The target is a transposase DDE domain protein, possibly a single domain of the full chain.

Target sequence: MLVYPSGVDVSSSALRFLSAKLRQRRQKLGTRWRRLSAGRQALLTLAHLRNGHPYAQLAAGFGIGTTTAYRYITEAVEVLAALAPTLAEAVRTASSKAFVLLDGTLLPIDRIAADRPYYSGKHKRHGMNVQVLADPFGRLLWASPTLPRAVHDVRAAREHGIVDALAEAGIACWADTGYRGAGGTVRAPCWGRWEALSTGQQAVNRSHAKIRALVEQAMATLKSWRLLRKIRCSTTRITSLVQAVLTLHLASSGR

Starting minibinder sequence: MSKDEIVERIDDLIEEIKNLIDAKGNKEGKRKFEELKEKDKHDPKFTDEELLKEMEELYKEVKQ

Every structure here is a computer model, and every binding outcome is a prediction from those models, not a measurement.

## Mutant 1: K18L

The predicted outcome for K18L is a gain of affinity. Lys18, in the binder's first helix, only grazes Arg34 and Arg35 in a loop of the target. Leucine rests against Arg35, and the binder's Val7 also picks up a contact with the target's Arg23. An uncharged side chain probably suits this spot because it can lie along arginine's hydrocarbon stem without bringing another positive charge close. This mutant becomes the current lead.

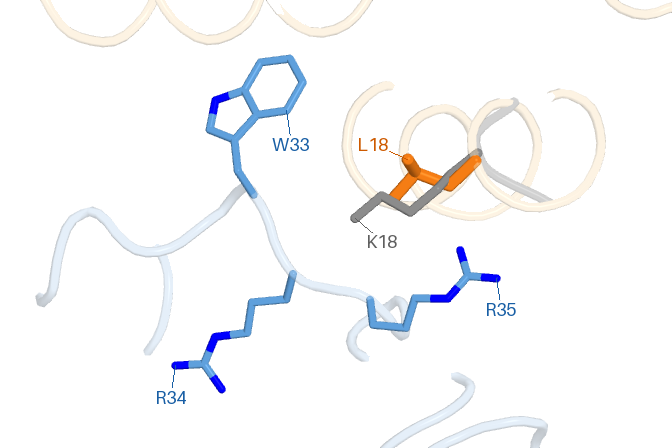
K18L beside the target's Trp33, Arg34 and Arg35, with the old side chain in gray, the new one in orange and target residues in blue. Here and below, any dashes link polar atoms that lie close in one sampled model; a bond that most other predictions lack is treated as absent in the text.

## Mutant 2: E15K

E15K makes predicted binding much weaker. In the current lead, Glu15 of the first helix forms a salt bridge with the target's Arg40, hydrogen bonds to the backbone and side chain of its Ser37, and touches its Leu36. With lysine, the model finds no reliable placement for the binder. Reversing the charge likely turns the attraction to Arg40 into repulsion, and Glu15 stays.

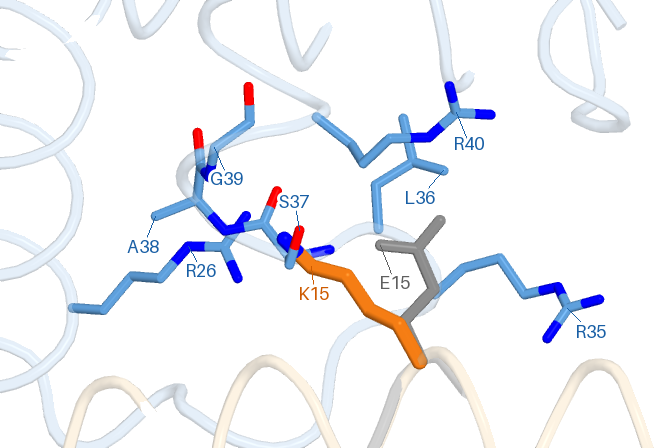
E15K overlaid on the lead's pose, near the target's Leu36, Ser37 and Arg40.

## Mutant 3: E8R

E8R is likely to bind about as well as the current lead. Glu8, early in the first helix, lies against Arg23 in a target helix. Arginine keeps that contact while putting two positive charges close together, and the binder's Val7 loses touch with Arg23. Tolerance of a charge reversal suggests that this edge of the interface contributes little. The replacement is not kept.

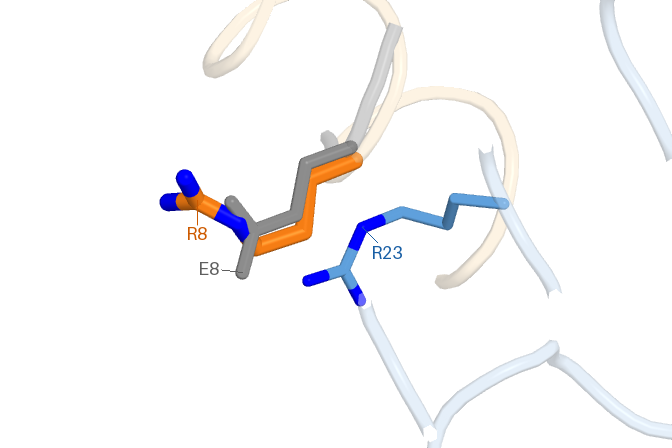
E8R next to the target's Arg23.

## Mutant 4: K37L

With K37L, the binder is predicted to grip the target far less well. Lys37, in the second helix, lies against the target's Trp33, and the leucine mutant cannot be placed with confidence. Lysine's long, flexible chain may cover the indole ring in a way that branched leucine cannot, and its charge may also help. The current lead keeps Lys37.

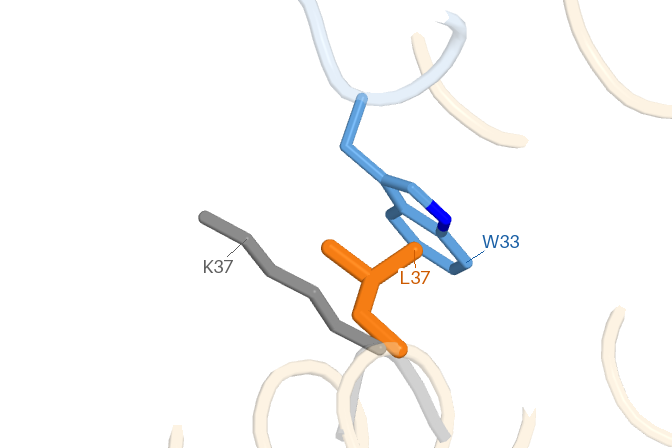
K37L overlaid on the lead's pose, beside the target's Trp33.

## Mutant 5: N19D

Modeling marks N19D as strongly affinity-lowering. Asn19, in the first helix, hydrogen bonds to the target's Arg35, whereas the aspartate mutant yields no trustworthy complex. An acid might seem a natural partner for arginine, so the lost contact does not readily explain the result. The neutral amide, which can donate hydrogen bonds as well as accept them, may matter here. Asn19 is retained.

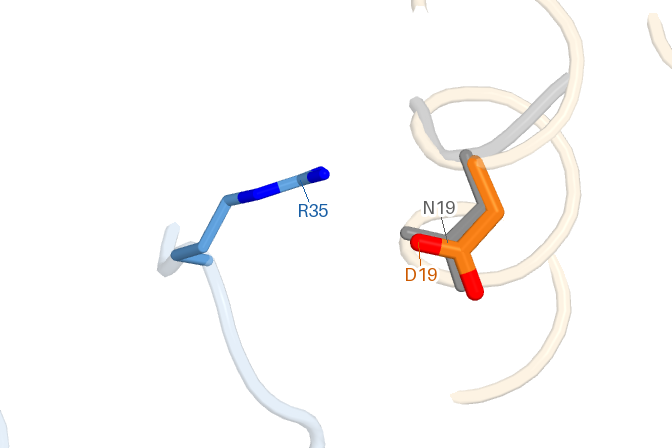
N19D overlaid on the lead's pose, beside the target's Arg35.

## Mutant 6: L51R

For L51R, the prediction is a large gain of affinity. Leu51, in the third helix, sits against the target's Arg32 and Trp33. Arginine keeps both contacts and adds a hydrogen bond to the backbone of Arg32. Its long stem seems to do leucine's job while its tip secures the loop, and the nearby binder residues Asp40 and Asp48 may offset the like charge it brings close to Arg32.

The gain comes despite losses in the first helix: Val7 leaves the target's Arg23 and Gln27, and Asp11 gives up its salt bridge to the target's Arg26. This mutant, carrying K18L and L51R, becomes the current lead.

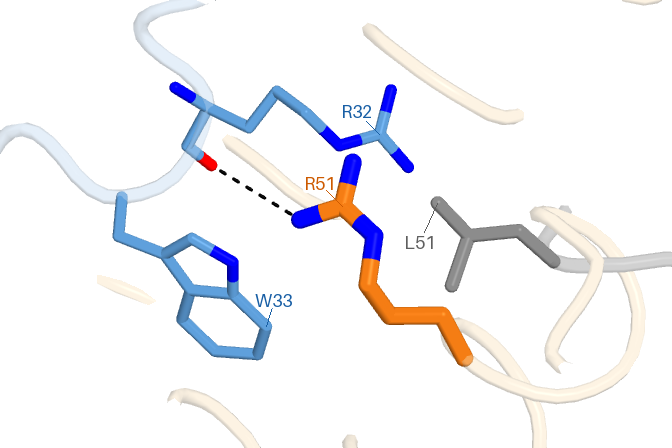
L51R with the target's Arg32 and Trp33.

## Mutant 7: E8R

Applied to the new lead, E8R makes predicted binding essentially no different. The binder's Glu8 now only brushes the target's Arg23. Arginine reaches it more fully but sets like charges side by side. The effects may cancel, or both may be too small to matter. Glu8 stays.

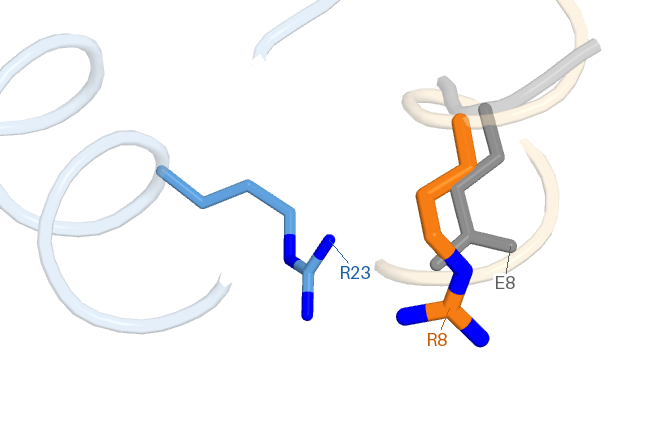
E8R and the target's Arg23.

## Mutant 8: R51A

R51A is expected to bind far worse than the current lead. The binder's Arg51 supplies a hydrogen bond to the backbone of the target's Arg32 and surface against both Arg32 and Trp33. With alanine, no dependable binding arrangement emerges. A lone methyl group can make no such bond and is probably too short to fill the space, so the replacement is dropped.

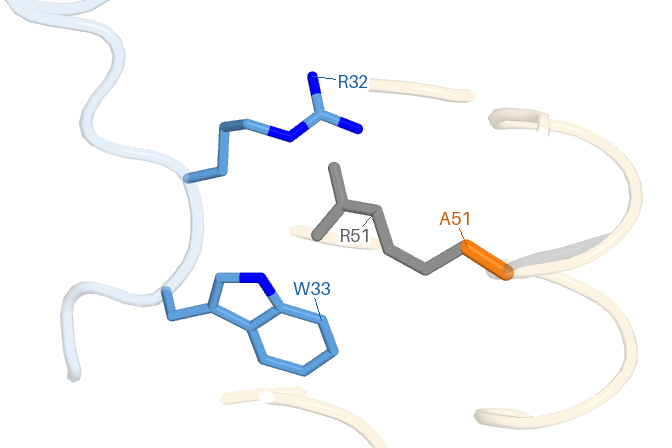
R51A overlaid on the lead's pose, near the target's Arg32 and Trp33.

## Mutant 9: R51W

With R51W, the modeled grip on the target is much poorer. Tryptophan offers ample surface in place of the binder's Arg51, yet the model cannot settle on a complex. Bulk alone appears insufficient: a rigid ring probably cannot follow arginine's path along the target's Arg32 and Trp33 to reach the loop backbone. Arg51 remains.

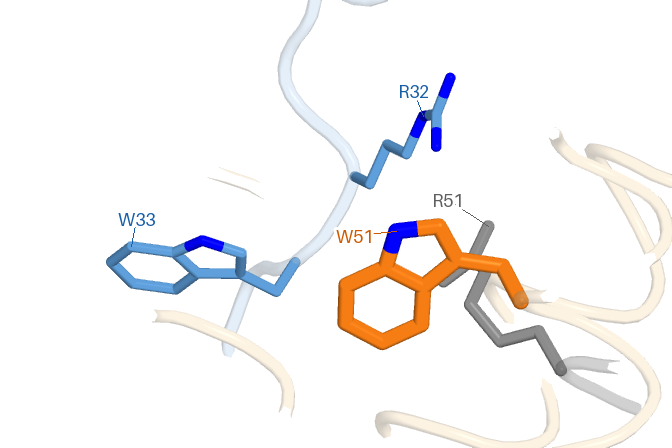
R51W beside the target's Arg32 and Trp33.

## Mutant 10: L18E

L18E is predicted to be sharply affinity-lowering. In the current lead, the binder's Leu18 leans on the target's Arg35 and also makes a backbone hydrogen bond with it. Glutamate still touches Arg35 and gains a salt bridge, but the hydrogen bond disappears. Since leucine outperforms both lysine and glutamate, this position seems to favor a nonpolar side chain over either charge. Leu18 is kept.

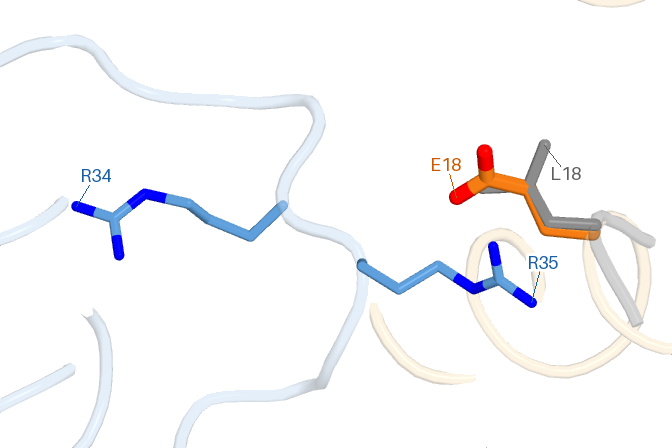
L18E near the target's Arg34 and Arg35.

## Mutant 11: E8D

The computed outcome for E8D is no real change in affinity. Where the binder's Glu8 hardly meets the target's Arg23, the shorter aspartate forms a salt bridge with it. An ion pair at the rim, probably exposed to water, may be worth little, which fits the indifference to arginine at this position. The replacement is not carried forward.

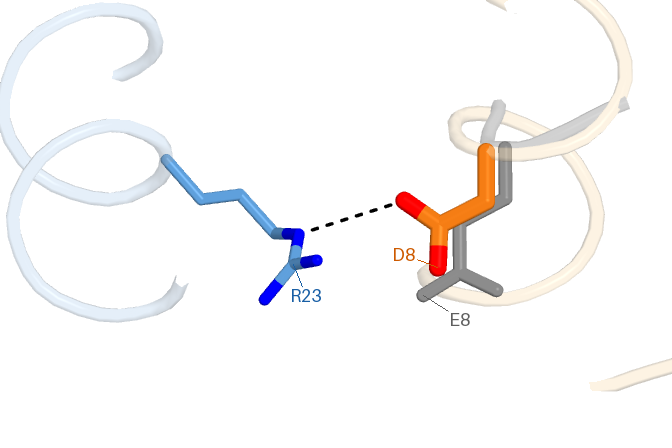
E8D beside the target's Arg23.

## Mutant 12: L36E

L36E makes binding far weaker in the prediction. The binder's Leu36, in the second helix, is among the side chains surrounding the target's Trp33. With glutamate there, the binder's position becomes uncertain. The replacement likely strips nonpolar surface from the pocket and puts a water-seeking carboxylate against the ring. The current lead is unchanged.

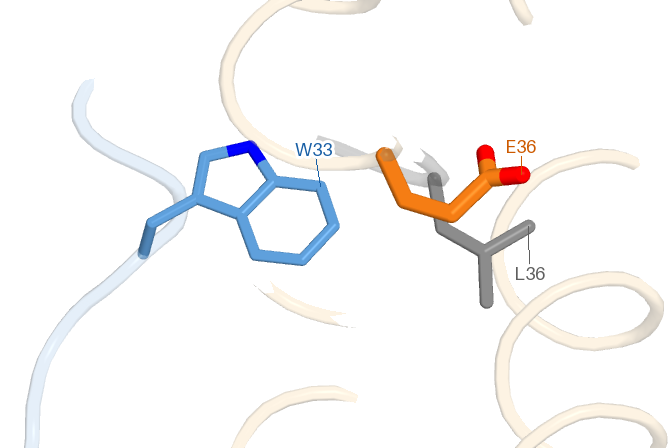
L36E overlaid on the lead's pose, next to the target's Trp33.

## Mutant 13: F33Y

F33Y is likely to match the current lead in binding. The binder's Phe33, in the second helix, rests on the target's Trp33, and tyrosine does the same. The aromatic ring they share appears to provide the contact, while the added hydroxyl finds no partner on the target. Phe33 stays.

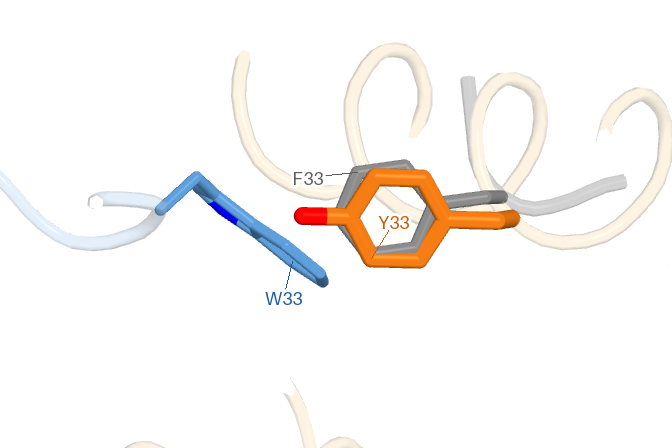
F33Y against the target's Trp33.

## Mutant 14: R51T

With R51T, the binder is expected to hold the target much less firmly. Threonine only skims the target's Arg32, losing the backbone hydrogen bond and the Trp33 contact that Arg51 makes. Elsewhere, the binder's Ile10 meets the target's Arg32, and Glu15 regains hydrogen bonds to the target's Ser37, but these do not compensate. A short polar side chain apparently lacks the reach, and the replacement is discarded.

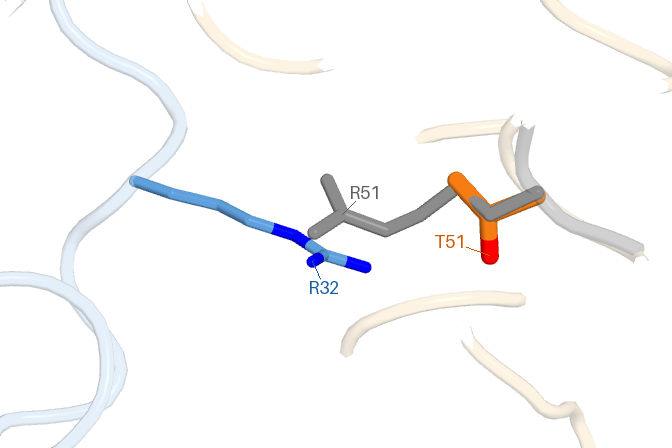
R51T near the target's Arg32, with the lead overlaid on the mutant's pose.

## Mutant 15: R51E

The model classes R51E as heavily affinity-lowering. Glutamate removes the like-charge pairing between the binder's Arg51 and the target's Arg32, but no credible complex results. It cannot donate a hydrogen bond to the loop backbone, and it may repel the binder's own Asp40 and Asp48. Across the residues tried here, length, flexibility and a hydrogen-bonding tip seem to count for more than opposing the target's charge. Arg51 is retained.

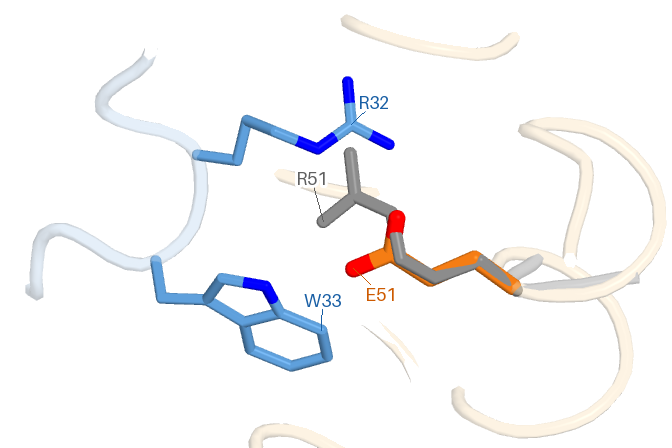
R51E overlaid on the lead's pose, beside the target's Arg32 and Trp33.

## Mutant 16: D40N

The predicted result of D40N is a large loss of affinity. Asp40, in the binder's second helix, forms a salt bridge with the target's Arg32 and both touches and hydrogen bonds to its Trp33. The asparagine mutant has no well-defined bound position. Because the two side chains are nearly the same size, the negative charge is probably what matters. Asp40 stays.

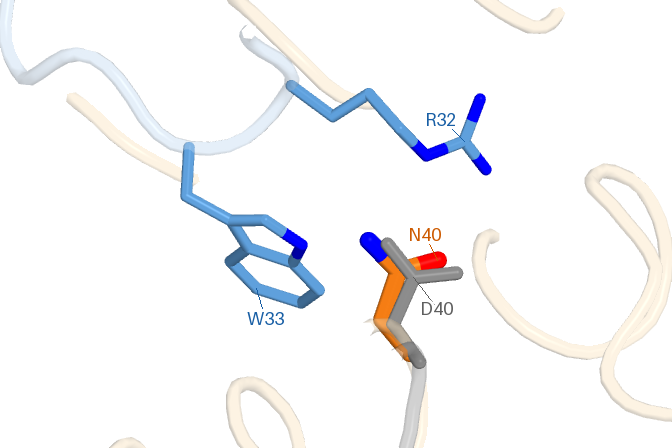
D40N overlaid on the lead's pose, with the target's Arg32 and Trp33.

## Mutant 17: N19D

On the lead that now carries Arg51, N19D makes predicted binding much weaker. This time the complex can be modeled, and the binder's Asp19 trades asparagine's hydrogen bond to the target's Arg35 for a salt bridge. That contact does not explain the loss. One possibility is that another acid is unwelcome so close to the binder's Glu15 and Asp22, the latter already paired with Arg35. Asn19 is kept.

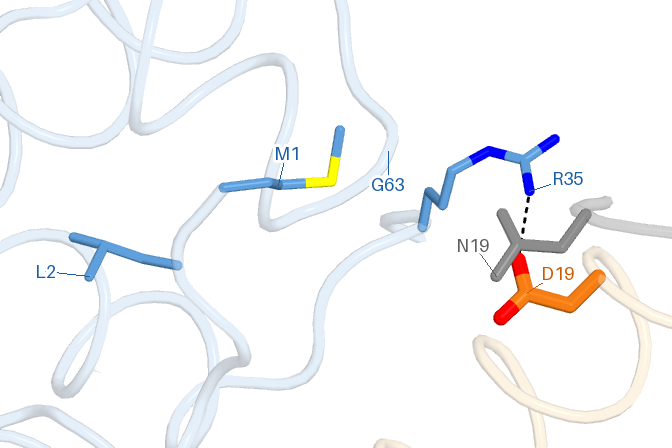
N19D with the target's Arg35, Met1, Leu2 and Gly63.

## Mutant 18: E15K

Repeated on this lead, E15K is likely to bind far worse. The binder's Glu15 here touches the target's Leu36 and pairs with its Arg40, and lysine again leaves the model without a convincing complex. The lead no longer has the hydrogen bonds to the target's Ser37, so the charge pairing with Arg40 is the likelier reason that both leads need glutamate. The replacement is dropped.

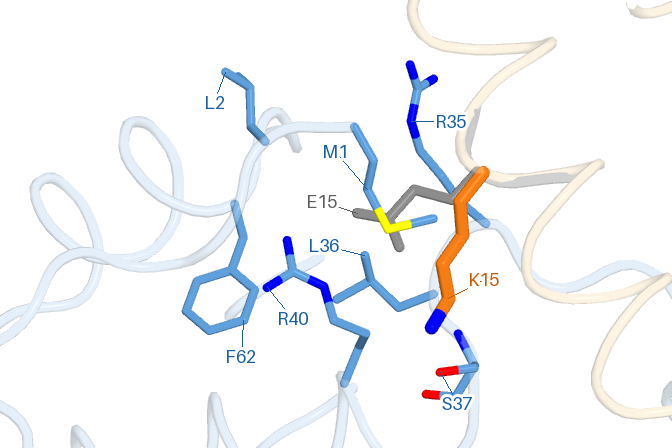
E15K overlaid on the lead's pose, near the target's Leu36, Ser37 and Arg40.

## What the predictions favor

The best design overall is mutant 6, which carries K18L and L51R. It has a confidently modeled interface and is predicted to bind far better than the starting design.

Final sequence: MSKDEIVERIDDLIEEILNLIDAKGNKEGKRKFEELKEKDKHDPKFTDEERLKEMEELYKEVKQ

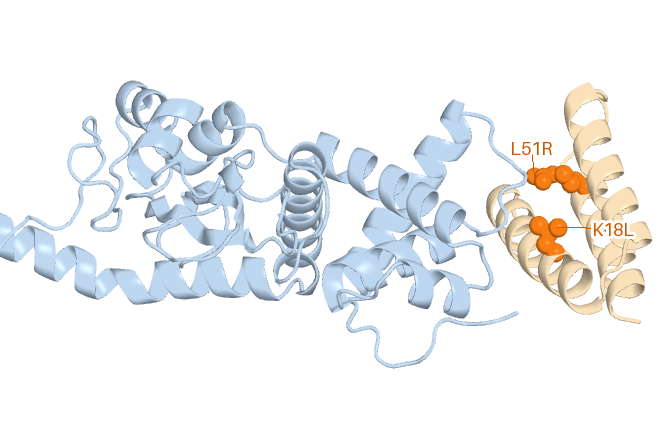
The final complex, with the target in pale blue, the binder in pale orange and the side chains of K18L and L51R as orange spheres.

The predictions favor a binder that encloses the target's Trp33 and holds the arginines around it. On the binder, Ile14, Phe33, Leu36, Lys37, Asp40, Arg51 and Met55 surround that ring. Position 33 accepts phenylalanine or tyrosine, position 36 prefers leucine to an acid, and position 37 prefers lysine to leucine. The target's Arg32 is best met by a negative charge at binder position 40, supported by Asp48, and by arginine at 51 reaching its backbone.

Along the binder's first helix, the models favor nonpolar Leu18 and neutral Asn19 against the target's Arg35, and acidic Glu15 opposite its Arg40. Position 8 is indifferent among the charged residues tried. The roles of Asp11, Ile14, Asp22, Asp48 and Met55 rest on modeled contacts alone, since none is replaced.

The changes to avoid are a positive charge at 15, loss of the charge at 40, and short, acidic or bulky aromatic replacements at 51. Adding acids simply because the target is rich in arginine is also disfavored: new salt bridges bring no predicted benefit at position 8 and accompany large predicted losses at 18 and 19.